Recognition of a cytoplasmic protein by an antibody Fv

Target, a cytoplasmic protein: MHVISRAPFDAATNQFPNQAVALADLYRVIKREMYATPEDMKKRFPSLDRMKYREKWWVIDIGGGHLRVMFFADFERGKIFIKHITSHAEYDRLTEYYRRNKE

Starting antibody, numbered sequentially along each chain: VH: QVQLVQSGAEVKETGESLNISCKVSGNTFDNSWISWVRQMPGNGLEWMGRINPSNSVTNYRPSFQGHVTISADKSTSTAYLQWRSLKASDTAMYYCARNKGVSDGSSNIFNILGIWGQGTMVTVSS VL: EIVMTQSPLTLPVTPGAPASISCRSSQSVLYQELLNVVDWYLQKPGQSPQLLIYLPKIKASGVPDRFSGSGSGTDFTLKISRVEAEDVGVYYCMQSREDGDFGQGTRLEIK

Modelled complex:
Amino acid sequence: MHVISRAPFDAATNQFPNQAVALADLYRVIKREMYATPEDMKKRFPSLDRMKYREKWWVIDIGGGHLRVMFFADFERGKIFIKHITSHAEYDRLTEYYRRNKE
Amino acid sequence: QVQLVQSGAEVKETGESLNISCKVSGNTFDNSWISWVRQMPGNGLEWMGRINPSNSVTNYRPSFQGHVTISADKSTSTAYLQWRSLKASDTAMYYCARNKGVSDGSSNIFNILGIWGQGTMVTVSS
Amino acid sequence: EIVMTQSPLTLPVTPGAPASISCRSSQSVLYQELLNVVDWYLQKPGQSPQLLIYLPKIKASGVPDRFSGSGSGTDFTLKISRVEAEDVGVYYCMQSREDGDFGQGTRLEIK
């Protein structure tokens, strides 16, 4: 998939250094692999789920569940844009924010 | 709160055996690799090798392979560096260090040396 | 074996002035197209080495904000924005991706 920016990975590595390897492994996998459908991506990432309050947004768990990665994906064009890489607690706060501030 | 306490200075002759120790205080001996680093007099640092205390797997820098033995004892939370036959060129300061965890999987544990022991001076007279 | 080359080897600095130390690797230290696995250590006189910076931008716990690390490709830099007397010692870069290779060291001195 075309990962639009590496900047979210660099920031997350600085914020969560104990997950630096998990972040790097994710970056390489999504950069080098193509997913034609969400079902194809779910085979690679069983934790893949839809975001309830934003169209074409998805979430996966990495680092043994320590991090949640929220991203926009266009499977037809093969593009991924990382929106947030967060802890569980911050994910709950962001989910509540998006619930209150629907687009 | 994690401390690495090394055994005292050693004065030896060539051909003697030696075992120096690195005791890890606290509850985390099993959770991280322990590395050994040599500093020859007036010189820089050299990474020698490491051990995973949970399974006793070791990795050595090739230049130290076969010259030293790295081991660990979980019951005493202690890592060891051993020589069967010392050489004058083994005269150096030896540090143990605890690898910093940046991985949560089986692959690619980097040798980032987060916490260091106080060092053990080994002097080998010829 | 990866050769890590530091420059300069001796760095005299006026107190309060900035300092910059270069480290170059003989080959790539890149992990998964994202992480350059280069770390920086300080050995103060009579002390054990201590981790300052790793991966090559992350400050270790308790390291002052005046220290920063940067780099890409094979070129890495440690910067001290304002040198203090307590910063005296020998600075080592290290590639730690696979085994470990230290640079030859840079001795920081107050003039």

Nothing was measured experimentally; all structures and binding effects are computational predictions.

The first candidate combined heavy K100R and G101N. Heavy Lys100 had no lasting target contact, and heavy Gly101 grazed target Asn18. Modelled in complex, the variant seemed a stronger binder and became the working design. Heavy Arg100 hydrogen-bonded to target Asn18, while heavy Asn101 brushed target Pro17 and Asn18. Arginine's reach may have helped, although neither change was tested alone.

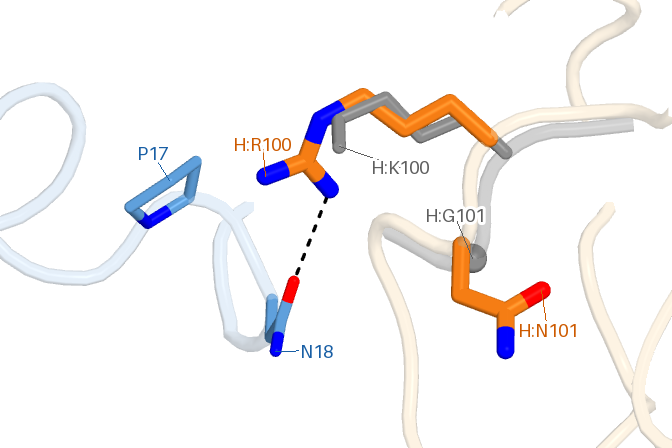
Heavy K100R and G101N beside target Pro17 and Asn18, with old side chains gray, new ones orange and target residues blue. These views use one predicted model apiece and draw its polar contacts as dashes; the description keeps to bonds found in a majority of the models.

Light Q32R and E33D changed a glutamine hydrogen-bonded to target Asp25 and Arg28, and a glutamate salt-bridged to target Arg28, Lys31 and Arg32. Predicted affinity stayed about level, and neither change was kept. Light Arg32 formed a salt bridge with target Asp25, but the shorter light Asp33 missed target Lys31. Gain and loss may have cancelled.

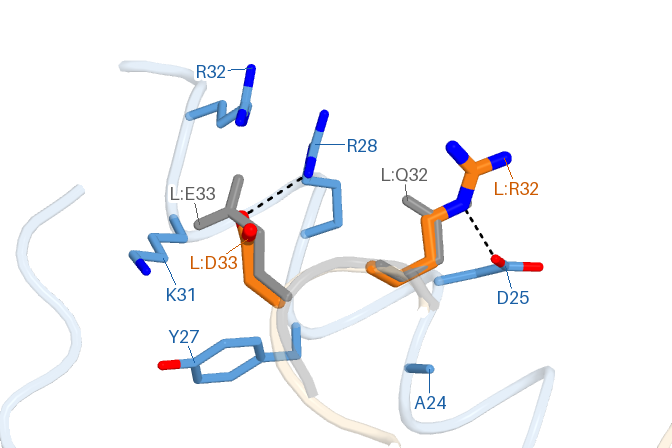
Light Q32R and E33D with target Asp25, Arg28, Lys31 and Arg32.

Heavy V102L and light I58H replaced a valine whose backbone hydrogen-bonded to target Ala20 and Val21, and an isoleucine resting against target Thr13 and Asn14. The complex was predicted to form far less readily. Heavy Leu102 only skimmed the surface, light His58 retained just target Asn14, and light Leu34 lost its backbone bond to target Arg6. The new shapes may have unsettled the wider fit.

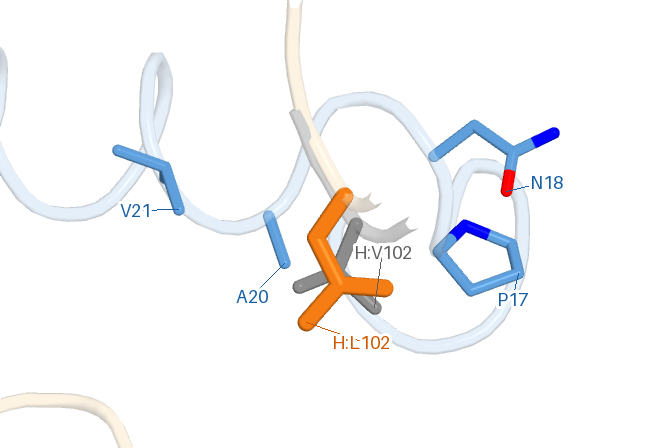
Heavy V102L with target Pro17, Asn18, Ala20 and Val21.

Heavy I109L came with light Y31F and Y54F. Heavy Ile109 made no stable contact, light Tyr31 lay against target Val21 and Ala24 while hydrogen-bonding to Asp25, and light Tyr54 covered target Pro17. The prediction was for a poorer binder than the working design. Both phenylalanines preserved the packing and heavy Leu109 reached target Val21, leaving the lost hydroxyl bond to target Asp25 as the likeliest cause.

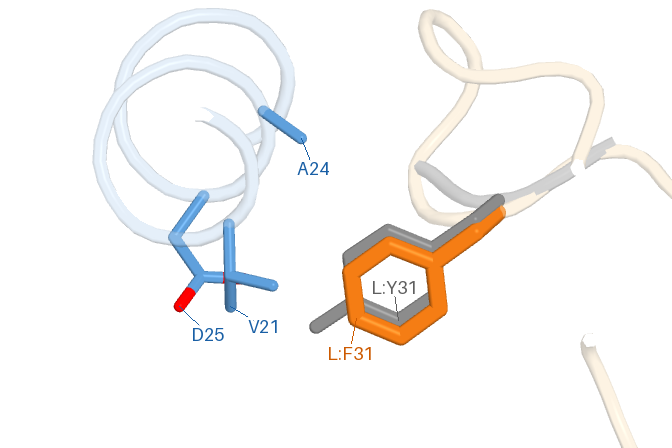
Light Y31F with target Val21, Ala24 and Asp25.

The next candidate was built with heavy I109V, at that noncontacting isoleucine, and light Q32R, at the glutamine bonded to target Asp25 and Arg28. Its computed binding was neither clearly stronger nor weaker, and it was set aside. Heavy Val109 grazed target Val21. Light Arg32 paired with target Asp25, but repulsion from nearby target Arg28 may have offset the attraction.

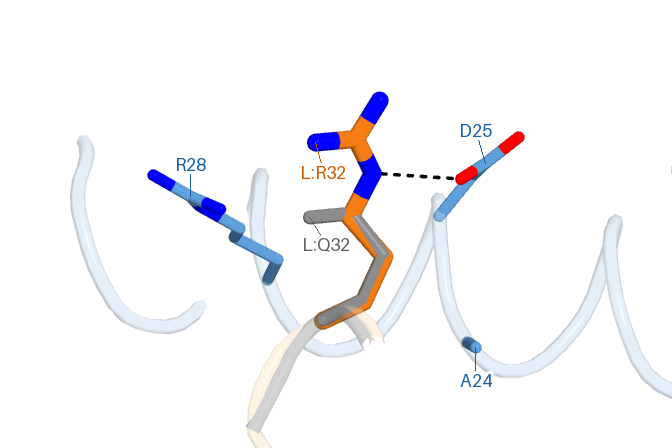
Light Q32R with target Ala24, Asp25 and Arg28.

Heavy V102T with light Y31L and L35D altered the backbone-bonded valine, the tyrosine bonded to target Asp25, and a leucine seated on target Ala20 and Ala24. In the model, this seemed a far weaker binder. It could not be placed reliably, so its contacts were unknown. A carboxylate facing nonpolar alanines was one plausible liability.

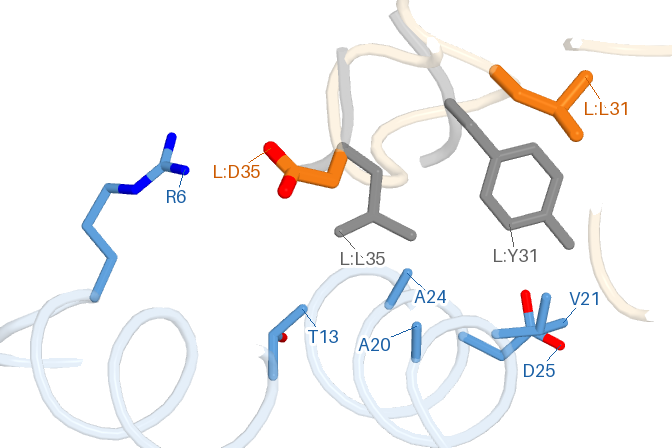
Light L35D and Y31L, overlaid on the earlier pose, with target Ala20, Val21, Ala24 and Asp25.

Heavy R100K with light Y31I and L34G replaced the partners of target Asn18 and Asp25, plus a leucine that nestled against target Phe9, Ala24 and Tyr27 and bonded through its backbone to Arg6. Predicted affinity fell sharply. No dependable arrangement emerged. Glycine offers no side chain for packing and loosens loops, but any of the changes could have contributed.

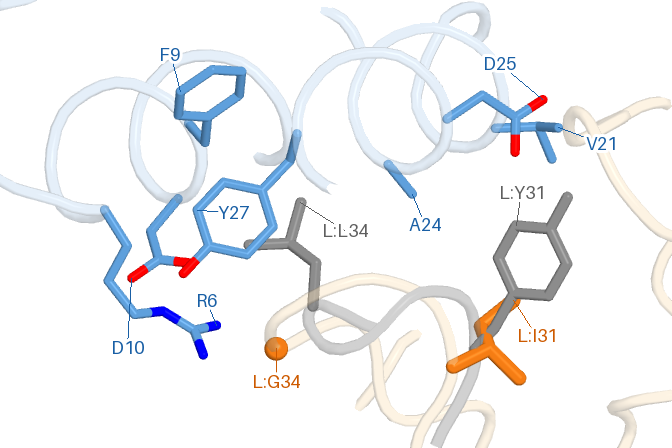
Light L34G and Y31I, overlaid on the earlier pose, with target Arg6, Phe9, Ala24, Asp25 and Tyr27.

Light Q32R was then joined by light A60H and R97L. The glutamine engaged target Ala24, Asp25 and Arg28, whereas the other sites had no persistent contact. With these changes the complex was predicted to form more readily, and all three entered the working design. Light Arg32 again bridged to target Asp25 near Arg28, while light His60 and Leu97 stayed off the target. Because earlier candidates containing Q32R had been neutral, the contacts did not explain the gain.

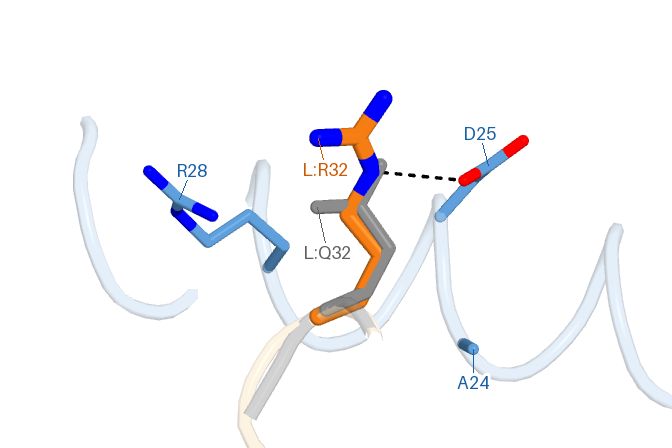
Light Q32R beside target Ala24, Asp25 and Arg28.

Heavy S103Q and F110L changed residues that both leaned on target Val21, the serine also sharing a backbone hydrogen bond with target Asn18. The candidate was expected to be on par with the working design and was not adopted. Heavy Gln103 met target His66 instead, and heavy Leu110 still touched target Val21. Heavy Val102 lost its backbone bonds, suggesting that this loop could sometimes trade one set of contacts for another.

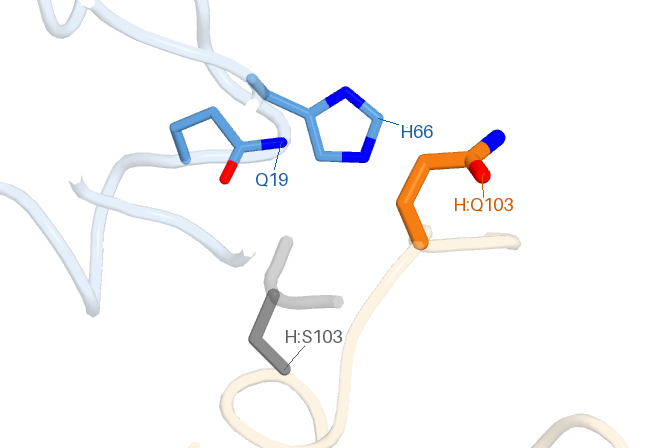
Heavy S103Q with target Gln19 and His66, the old binder overlaid on the new pose.

Heavy F110A and light E33W replaced the ring against target Val21 and the glutamate paired with target Arg28, Lys31 and Arg32. Computed against the target, this was the weaker binder. Light Trp33 spread across the basic patch without salt bridges. Heavy Ala110 and light Tyr31 no longer reached target Val21, though heavy Ile109 now did. Lost charge pairing and lost packing may both have mattered.

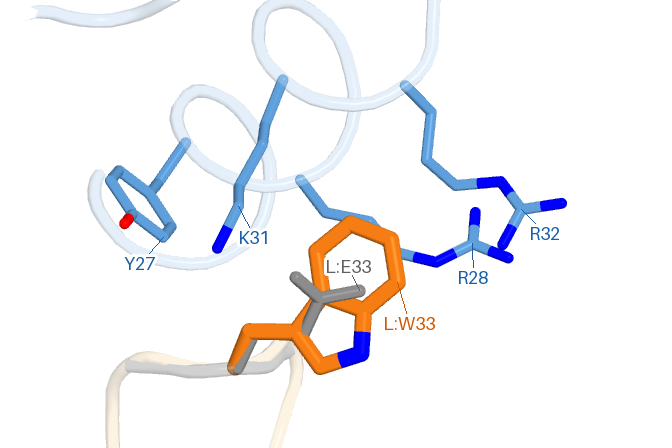
Light E33W with target Tyr27, Arg28, Lys31 and Arg32.

Light E33W was also paired with light L35K, changing the same salt-bridging glutamate and the leucine on target Ala20 and Ala24. The modelled variant appeared much weaker, with no trustworthy binding geometry. Besides forfeiting the glutamate's charge, it would have brought a charged group to a nonpolar spot, as light L35D would have.

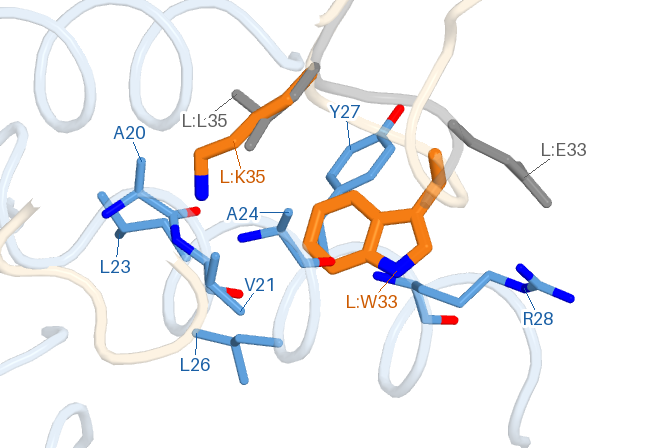
Light E33W and L35K, overlaid on the earlier pose, with target Ala20, Ala24, Tyr27 and Arg28.

Heavy V102K and S103E with light Y54F altered the residues backbone-bonded to target Asn18, Ala20 and Val21, and the ring on target Pro17. Predicted affinity went down. Light Phe54 kept its contact, but heavy Lys102 disengaged and heavy Glu103 merely brushed target Asn18. The heavy loop had probably lost its hold without finding a substitute.

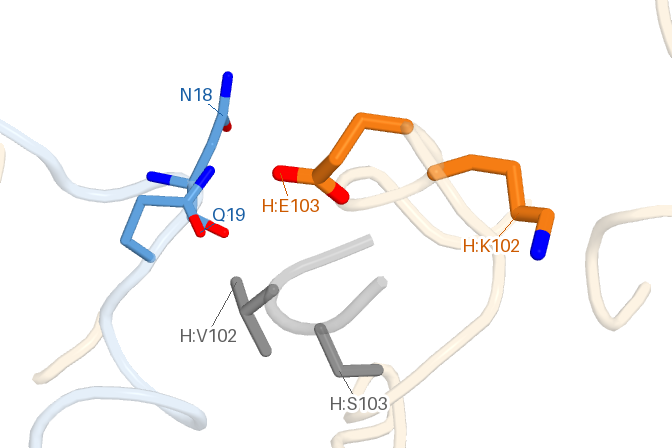
Heavy V102K and S103E with target Asn18 and Gln19, the old binder overlaid on the new pose.

Light R32N, L34E and K57R changed the arginine paired with target Asp25, the leucine against target Phe9, Ala24 and Tyr27, and a lysine grazing target Asp10 and Asn14. The complex was expected to form much less readily. Light Asn32 hydrogen-bonded to target Asp25 and Arg28, and light Arg57 remained peripheral. Light Glu34 gained salt bridges to target Arg6 and Lys31 but left Phe9 and Ala24, while light Glu33 lost target Lys31. The new ion pairs apparently could not repay the lost contacts.

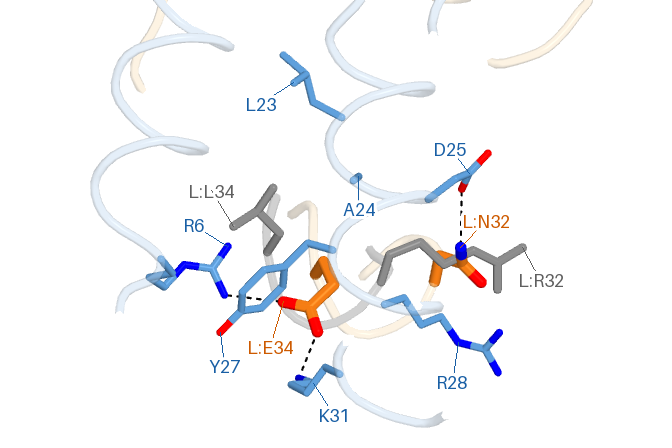
Light L34E and R32N with target Arg6, Asp25, Tyr27, Arg28 and Lys31.

Heavy D104I with light Y31E and I58E replaced an aspartate skirting target Gln19, Gly63, Gly64 and His66, the tyrosine bonded to target Asp25, and the isoleucine on target Thr13 and Asn14. A far poorer binder than the working design was predicted, and its placement was uncertain. Repulsion between light Glu31 and target Asp25 was one possible cause.

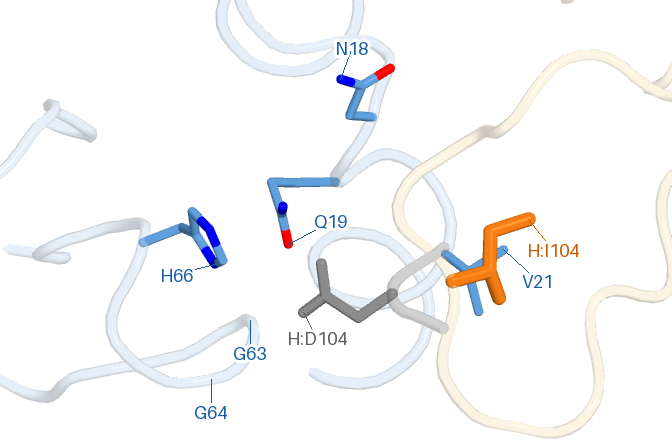
Heavy D104I, overlaid on the earlier pose, with target Gln19, Gly63, Gly64 and His66.

Another candidate carried heavy R100K with light E33D and S96A, at the arginine bonded to target Asn18, the glutamate at the basic patch, and a noncontacting serine. It was computed to be the weaker binder. Heavy Lys100 lost target Asn18, light Asp33 lost target Lys31, and light Ala96 stayed out of contact. Since E33D had been tolerated alongside Q32R, suspicion fell tentatively on the missing heavy arginine.

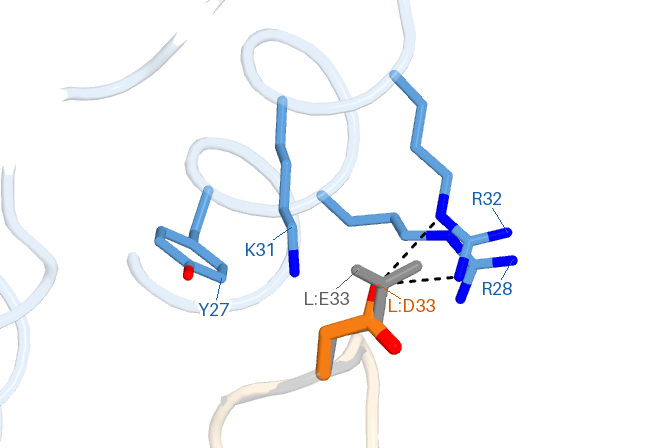
Light E33D with target Tyr27, Arg28, Lys31 and Arg32.

Heavy S103L with light E33L and Y54R changed the serine bonded to target Asn18, the salt-bridging glutamate, and the tyrosine on target Pro17. Modelled with the target, the variant seemed far weaker. Without a credible structure the cause stayed open, though leucine could not have supplied the glutamate's charge.

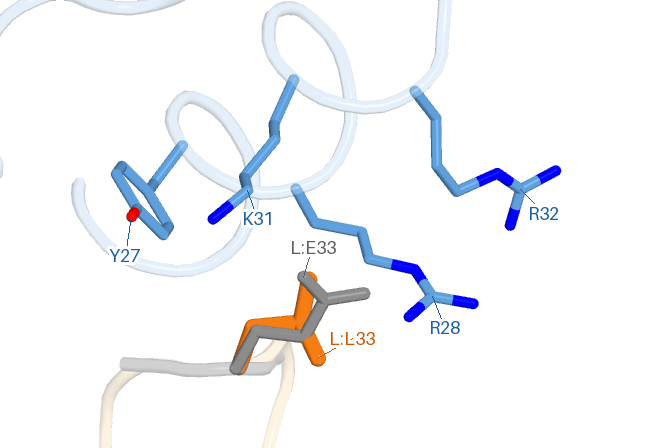
Light E33L with target Tyr27, Arg28, Lys31 and Arg32.

Light Y31F and E33T changed the tyrosine bonded to target Asp25 and the glutamate bridging target Arg28, Lys31 and Arg32. Predicted affinity dropped steeply. Light Phe31 still lay on target Val21 and Ala24, and light Thr33 touched target Tyr27, but the hydrogen bond and salt bridges were gone. Extra packing by neighbouring residues apparently did not compensate.

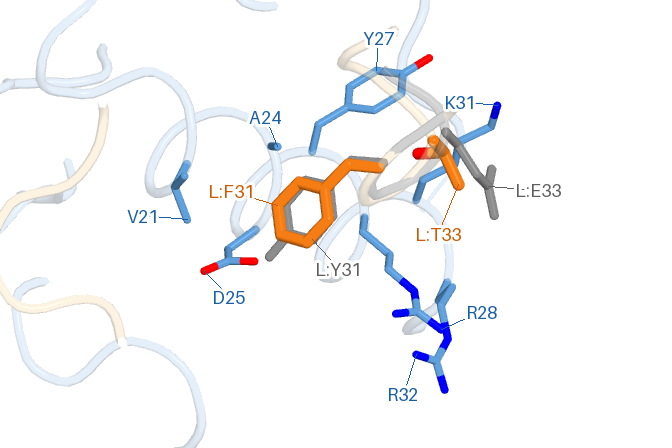
Light Y31F and E33T with target Val21, Asp25, Tyr27, Arg28, Lys31 and Arg32.

The best design overall carried heavy K100R and G101N with light Q32R, A60H and R97L. It was predicted to bind far better than the starting antibody, and its interface was modelled with confidence.

Its sequence: VH: QVQLVQSGAEVKETGESLNISCKVSGNTFDNSWISWVRQMPGNGLEWMGRINPSNSVTNYRPSFQGHVTISADKSTSTAYLQWRSLKASDTAMYYCARNRNVSDGSSNIFNILGIWGQGTMVTVSS VL: EIVMTQSPLTLPVTPGAPASISCRSSQSVLYRELLNVVDWYLQKPGQSPQLLIYLPKIKHSGVPDRFSGSGSGTDFTLKISRVEAEDVGVYYCMQSLEDGDFGQGTRLEIK

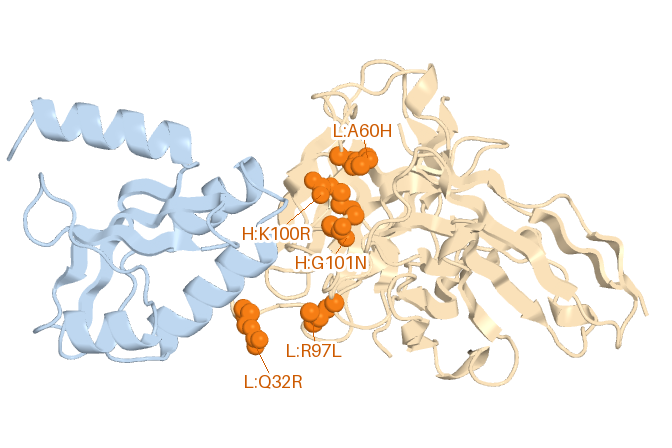
The whole final complex, with the target pale blue, the binder pale orange and side chains that differ from the start as orange spheres.

The predictions favored a light-chain loop matched to the target's helical face: tyrosine at light 31 with its hydroxyl toward target Asp25, glutamate at light 33 reaching target Arg28, Lys31 and Arg32, and leucines at light 34 and 35 covering the nonpolar surface. Arginine fitted at light 32, though its separate benefit was unproven. Light Tyr54 and Ile58 supplied flanking packing. In the heavy chain, the favored arrangement had Arg100 reaching target Asn18, Val102 and Ser103 pairing with the target backbone, and a sizeable nonpolar residue at 110 against target Val21.

Because changes always came in groups, these preferences remained inferences. The predictions argued against charge at light 31, 34 or 35, removal of the light Tyr31 hydroxyl, a neutral residue at light 33, and disturbance of the heavy loop's backbone bonds without replacement contacts.